# Nanobody edits against an SsgA family regulator

The target is an SsgA family sporulation/cell division regulator from Micrococcales.

Target sequence: MNQDTYDVTTVIHAHLILSDSTTTDVAIELGYRASDPFAIHAEFVCGDSTTTWLLARDLFDQGLVSDQDSAAGDGDVHIWRDEDLDYLLLSLTGALGTALLAAPAEPLERFMDETHVRVPVGMESDRFDSALDAFVASILTT

Starting nanobody, numbered sequentially rather than by an antibody scheme: QVQLQESGGGLVQPGGSLRLSCAASGTIYGLAFAGWYRQAPGKERELVASIVASGSTKYAESVEGRFTISRDNVKNTLYLQMNSLKPEDTAMYYCRDAISNSWGQGTQVTVSS

The two are predicted to dock like this:
């Protein structure tokens, strides 16, 4: 992930939990930019394999305050926090089954807080609309 | 359905030792994120020790150095070795699987002179 294209970045060291009780280390490289204020760019690095997801910022915010019974997300993605162990759990369901990822909650919380400094919750549309208005104005004055 | 069964509690004198066991069945992921909790009379349930997928462990300050959590992935069993027991360790002890948020029925530990 090229850090020059993001306002906020971090690397979170997580575990992919397998059905035979073994785990595999996964690095999650997170990026956020104010020009795309609703989205978190997540790059999952496992050995030589890399997969990129574009996930809603709101999904992570909700997941960090949700327990398993009220997990954030819908359909194929569910996110919740275990407060006692201070881990965020991510359940991803695909055609071949469910993958379970576990990440320390505190580094993710810190990353999310930094995104909120850049663009406060509820102000996402104002930032996007202002940029669009400026572009439209530039066209109309030519 | 995840089911957890604790055993190994009992009555012990101060300074004594006990080993608690928690046998798990019905888990997809084993006991990859699990812990021991306790609840003393008139108090809220508290985390005593936890173990996560990497094998990393964490302990309540009140039991650090005296208690050891461990996991046997083959037997699908969680253990709590409790040494140098004190009267304030008297409580019902519970096993929890954090992935399924499942709890055992508990095993009583009583430390009295």
């Amino acid at each position: 992930m090229n850090q020059d294209t993001y306002d906020v970045t971090t690397v979170i060291h997580a575990h992919l939990i397998l059905s035979d009780s073994t785990t595999t280390d996964v690095a999650i490289e997170l990026g956020y930019r104010a020009s795309d204020p609703f989205a978190i760019h997540a790059e999952f690095v496992c050995g030589d394999s890399t997969t990129t997801w574009l996930l809603a910022r709101d999904l992570f915010d909700q997941g960090l305050v949700s327990d398993q019974d009220s997990a954030a997300g819908d359909g194929d993605v569910h996110i919740w926090r275990d407060e006692d162990l201070d881990y965020l759990l991510l359940s991803l369901t695909g055609a071949l089954g469910t993958a379970l990822l576990a990440a320390p909650a505190e580094p993710l919380e810190r990353f999310m807080d930094e995104t909120h400094v850049r663009v406060p919750v509820g102000m996402e549309s104002d930032r996007f609309d202002s940029a669009l208005d400026a572009f439209v104005a530039s066209i109309l004055t030519t | 359905q995840v089911q957890l069964q604790e055993s190994g509690g009992g009555l012990v004198q101060p300074g004594g030792s006990l080993r608690l066991s928690c046998a798990a069945s019905g888990t997809i992921y084993g006991l990859a994120f699990a812990g021991w909790y306790r609840q003393a009379p008139g108090k809220e349930r508290e985390l005593v020790a936890s173990i996560v997928a990497s094998g990393s462990t964490k302990y309540a300050e009140s039991v650090e150095g005296r208690f050891t959590i461990s996991r046997d992935n083959v037997k699908n069993t969680l253990y709590l070795q409790m040494n140098s027991l004190k009267p304030e360790d008297t409580a019902m002890y519970y096993c929890r699987d954090a992935i399924s948020n499942s709890w055992g029925q508990g095993t009583q530990v009583t430390v009295s002179s």

All structures and binding outcomes here are computed predictions; none is measured.

## What does S56T do in CDR2?

S56T ranks about level with the starting design, which remains the parent, the design on which the next edit is made. Neither serine nor threonine holds a steady contact with the target, so the added methyl group probably has nothing to engage.

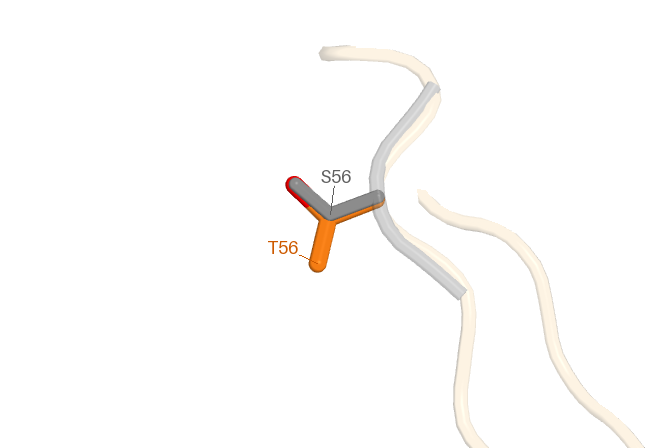
S56T, with the old side chain in gray and the new in orange; target residues, blue in the close-ups, are too distant to appear here. Here and below, any dashes link polar atoms that lie close in one sampled model; the text follows the consensus of the predictions, so the two can differ.

## How does Y29F fare in CDR1?

Predicted binding is essentially unchanged, and the edit is not kept. The binder's Y29 lies against target I17, L18 and L100, with a backbone hydrogen bond to S21. Phenylalanine loses that bond but keeps the packing and adds target S19, T98 and A99. Binder A53 also trades target T23 for I17. These changes may offset each other, and the tyrosine hydroxyl appears dispensable.

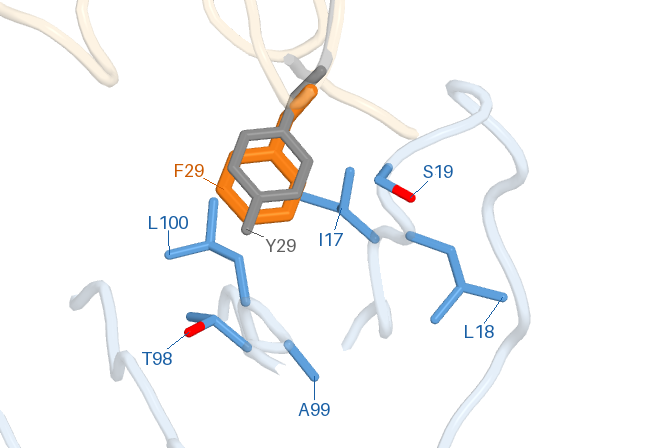
Y29F beside target I17, L18, S19, T98, A99 and L100.

## What happens when Y29L replaces the ring with a branched chain?

Y29L is a poorer predicted binder, so tyrosine stays. Leucine retains the backbone hydrogen bond to target S21 and the contact with I17, but no longer reaches L18 or L100. Taken with the phenylalanine round, this suggests that a broad aromatic ring covers this hydrophobic patch better than a smaller aliphatic group.

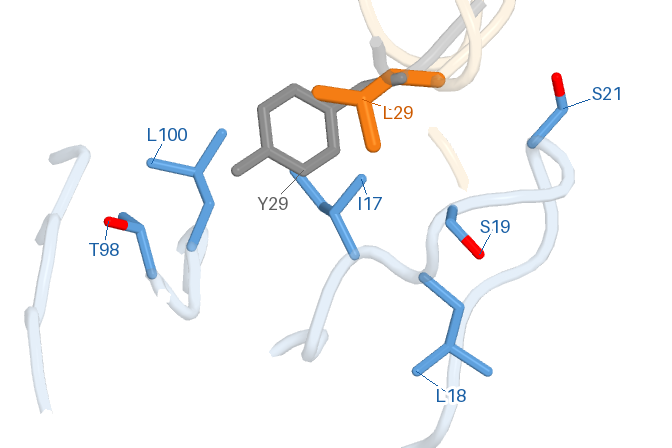
Y29L with target I17, L18, S21 and L100 among its neighbors.

## Where does N101F in CDR3 rank?

It ranks far worse than the parent and is dropped. The binder's N101 only grazes target Q68, whereas phenylalanine rests against Q68 and W80. Elsewhere, binder I99 loses its backbone hydrogen bond to target Q68, and binder S50 and A53 lose contact with target L85 and H15, respectively. The bulky ring may make room for itself by shifting the rest of the interface.

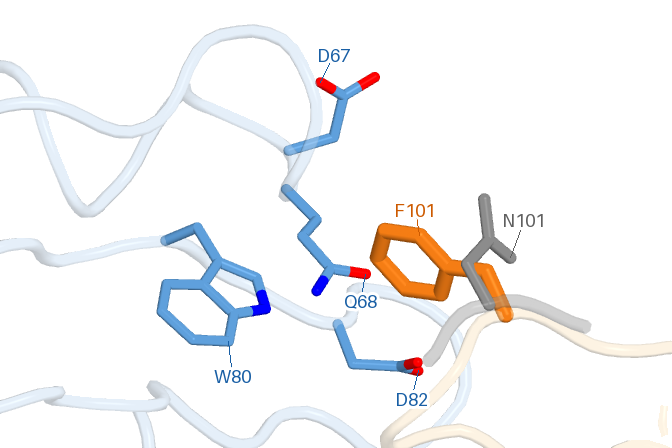
N101F near target D67, Q68, W80 and D82.

## What is the effect of A34N in CDR1?

The ranking hardly moves, and alanine is retained. Both alanine and asparagine make only glancing contact with target L85. The new amide finds no hydrogen-bond partner on the target, which may be why it makes so little difference.

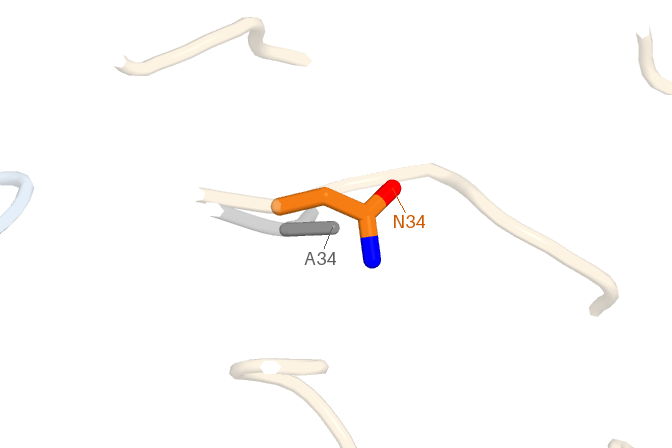
A34N, with no target residue near enough to be drawn.

## How does R96M in CDR3 compare with the parent?

R96M is expected to be a much weaker binder and is discarded. The binder's R96 forms salt bridges with target D82 and D84. Methionine is also long and flexible, but has no positive charge to pair with those carboxylates. Losing that pairing is the likely cause, although the variant cannot be placed reliably on the target, so its contacts are unknown.

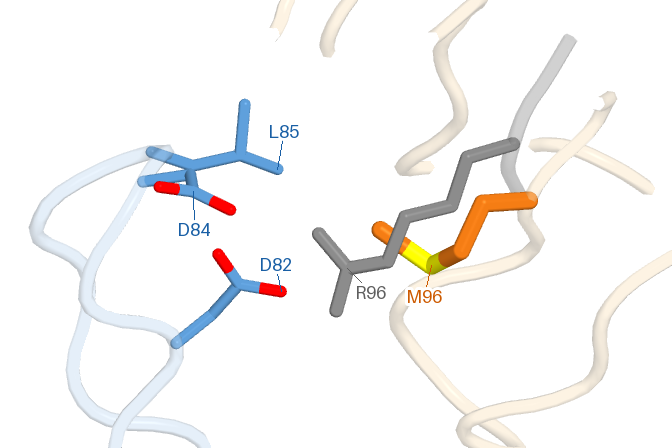
R96M with target D82, D84 and L85.

## What comes of I28L in CDR1?

The two designs rank alike, so the parent stands. The binder's I28 brushes target S19, and leucine brushes both L18 and S19. Neither packs firmly, so moving the branch point of the side chain probably changes little at the interface.

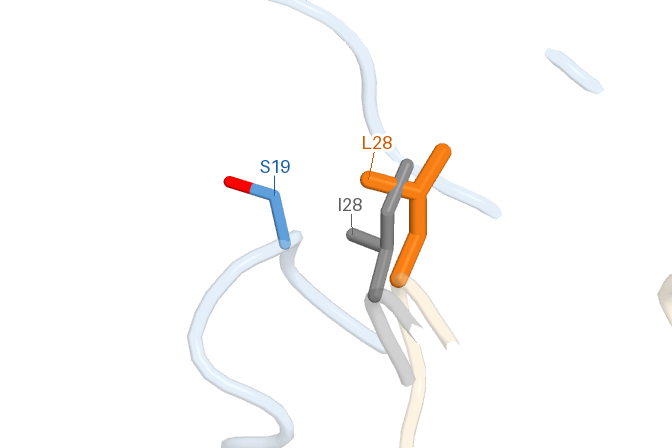
I28L next to target S19.

## How does CDR1 respond to G30P?

G30P is neither a better nor a poorer predicted binder, and glycine stays. Proline restricts the backbone, yet the hydrogen bond from this position to target S21 survives. Binder I99 picks up target L89, while binder A53 lets go of target H15 and T23. The loop seems to tolerate the stiffer residue without profiting from it.

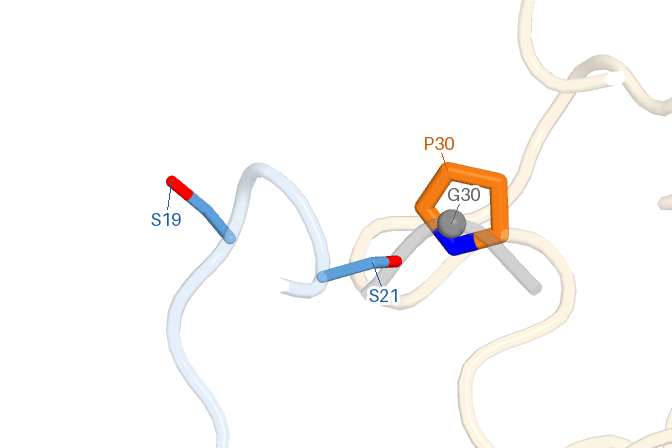
G30P alongside target S19 and S21.

## What does the longer side chain of V52L do in CDR2?

It leaves the ranking about where it was and is not carried forward. Leucine sits against target Y87 just as valine does. Binder I99 gains contact with target I17, but binder Y29 loses target L18, binder S50 loses target L85, and binder G30 loses its hydrogen bond to target S21. The contacts alone do not explain why these losses cost so little.

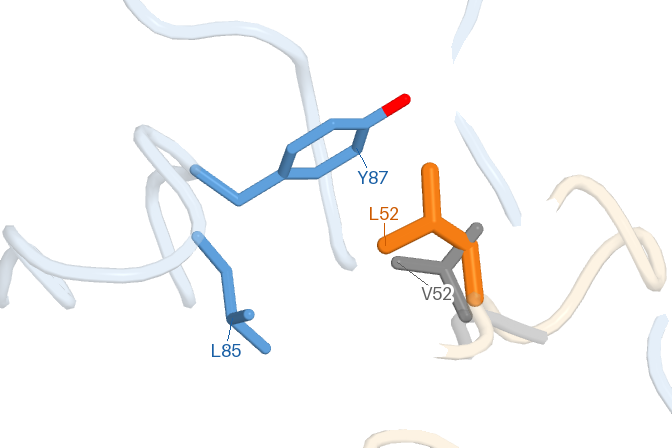
V52L with target L85 and Y87.

## What follows when A53G removes a methyl group from CDR2?

A53G is expected to be a stronger binder and becomes the parent. Alanine packs against target H15 and T23, which glycine only skims. Meanwhile, binder I28 gains a backbone hydrogen bond to target S21, and binder framework residue L47 loses contact with target D84.

Since local packing decreases, the benefit is probably indirect. Glycine's small size or backbone freedom may let the binder settle more comfortably against the target's strands.

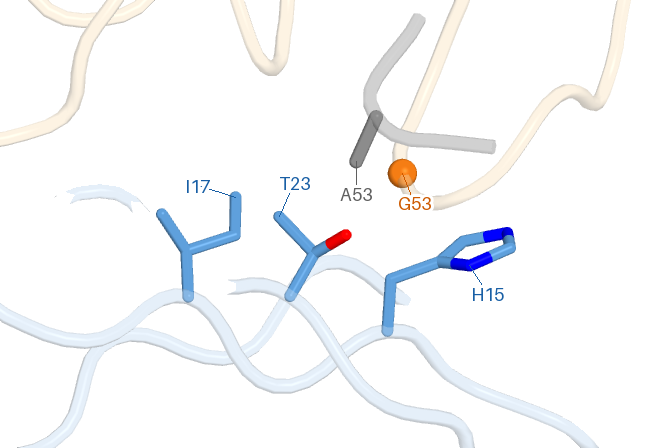
A53G facing target H15, I17 and T23.

## How does F33Y fare in CDR1 of this parent?

F33Y ranks far worse and is rejected. In the A53G parent, binder F33 lies against target D82, L85, Y87 and L89. Tyrosine keeps all of these and adds a hydrogen bond to D82, so the contacts show no obvious loss. The hydroxyl may crowd a tight site, be costly to strip of water, or disturb the pairing of target D82 with binder R96.

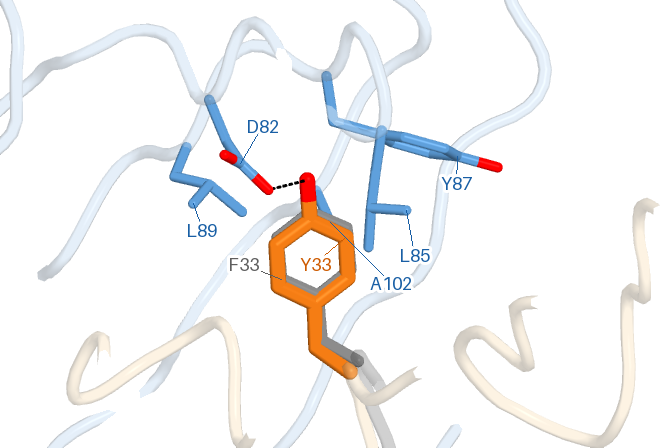
F33Y among target D82, L85, Y87, L89 and A102.

## What does histidine offer in R96H?

The result is a much poorer predicted binder, and arginine stays. The salt bridges to target D82 and D84 give way to a faint contact with D82 alone. Histidine is shorter than arginine and mostly uncharged at neutral pH, so it probably lacks both the reach and the charge that suit this acidic pair.

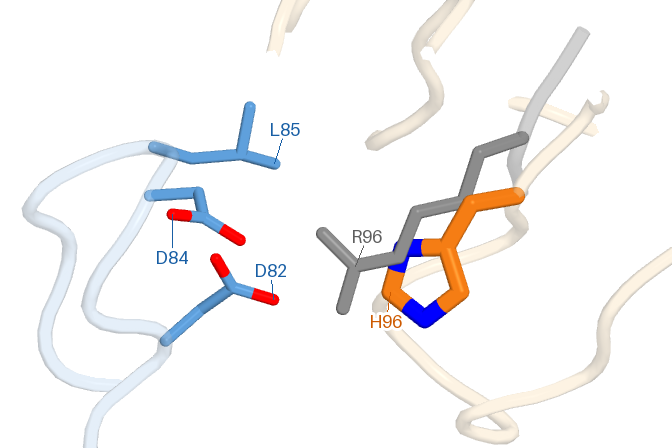
R96H near target D82, D84 and L85.

## Where does G53Q leave the design?

It falls far below the parent in the ranking, so glycine is kept. Glutamine packs against target T23 and hydrogen-bonds to it, where glycine makes only light contact. Binder L47 regains target D84, but binder A32 loses target I17. Glycine ranks above both alanine and glutamine, suggesting that space or flexibility here is worth more than direct contact.

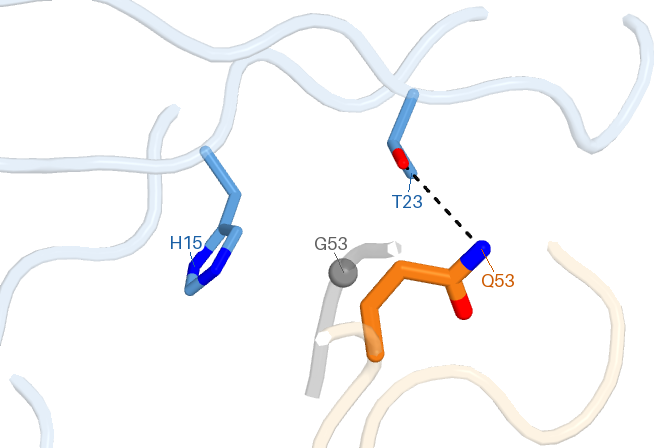
G53Q beside target H15 and T23.

## What happens when R96Y puts an aromatic ring in CDR3?

Predicted binding is much weaker, and the parent is unchanged. Tyrosine can donate a hydrogen bond but cannot reproduce arginine's salt bridges to target D82 and D84. No dependable bound arrangement emerges for this variant. With methionine, histidine and tyrosine all ranking far worse, loss of positive charge is the simplest shared explanation.

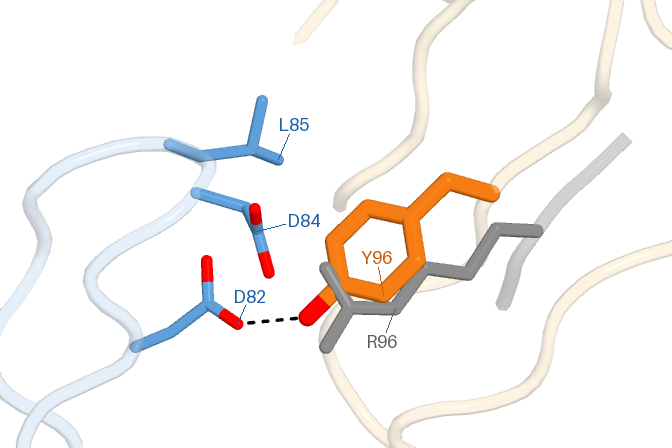
R96Y shown with target D82, D84 and L85.

## How does F33V compare with the parent?

F33V is a better predicted binder and is carried forward. Of phenylalanine's contacts with target D82, L85, Y87 and L89, valine keeps only L89, so the amount of contact does not explain the gain. Valine ranks above phenylalanine and tyrosine far below it, which fits a crowded site. A compact hydrophobic group may leave more room for neighboring binder residues to meet the target.

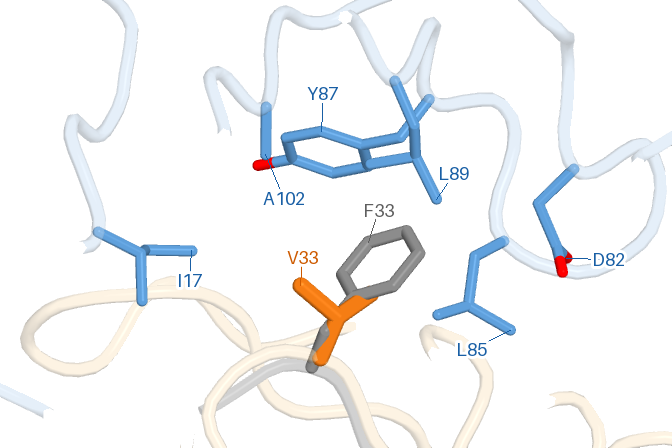
F33V amid target I17, D82, L85, Y87, L89 and A102.

## Which design results from F33V/A53G?

F33V/A53G is the best design overall and ranks far better than the start. Its interface is predicted with moderate confidence.

Final sequence: QVQLQESGGGLVQPGGSLRLSCAASGTIYGLAVAGWYRQAPGKERELVASIVGSGSTKYAESVEGRFTISRDNVKNTLYLQMNSLKPEDTAMYYCRDAISNSWGQGTQVTVSS

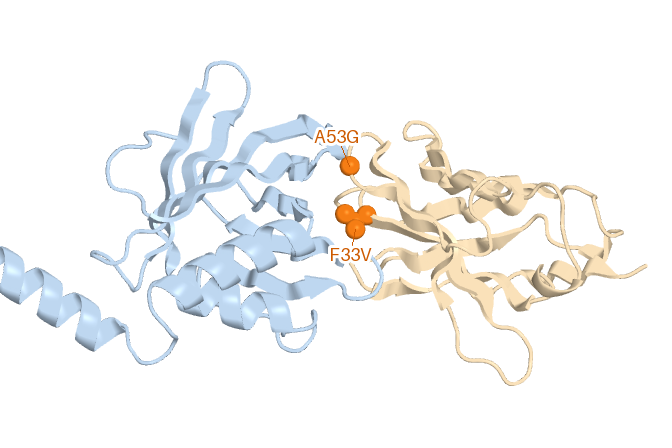
The whole final complex, with the target in pale blue, the binder in pale orange and the F33V/A53G edits marked by orange spheres.

## What does this target want from a binder?

The predictions favor arginine at binder position 96, paired with target D82 and D84, and an aromatic ring at binder position 29, spread over target I17, L18 and L100. Tyrosine and phenylalanine serve about equally there. Alongside these anchors they favor small residues: valine at binder position 33, against target L89, and glycine at 53, near target H15 and T23.

In the final model, hydrogen bonds link binder G30 to target S21, binder Y37 to target D84, binder S54 to target D25, binder S56 to target H15 and binder I99 to target Q68. Binder L47 and S50 cover target L85, and binder V52 meets target H15 and Y87. Most of these supporting positions are untested. The edits at binder positions 28, 30, 34, 52 and 56 make little difference, though they are tried only on the starting design.

The predictions argue against removing the binder's charge at 96, shrinking its ring at 29 to leucine, or adding bulk with Y33, Q53 or F101. Each of those larger residues makes a new local interaction yet ranks far worse, so the fit of the whole interface appears to matter more than any single added contact.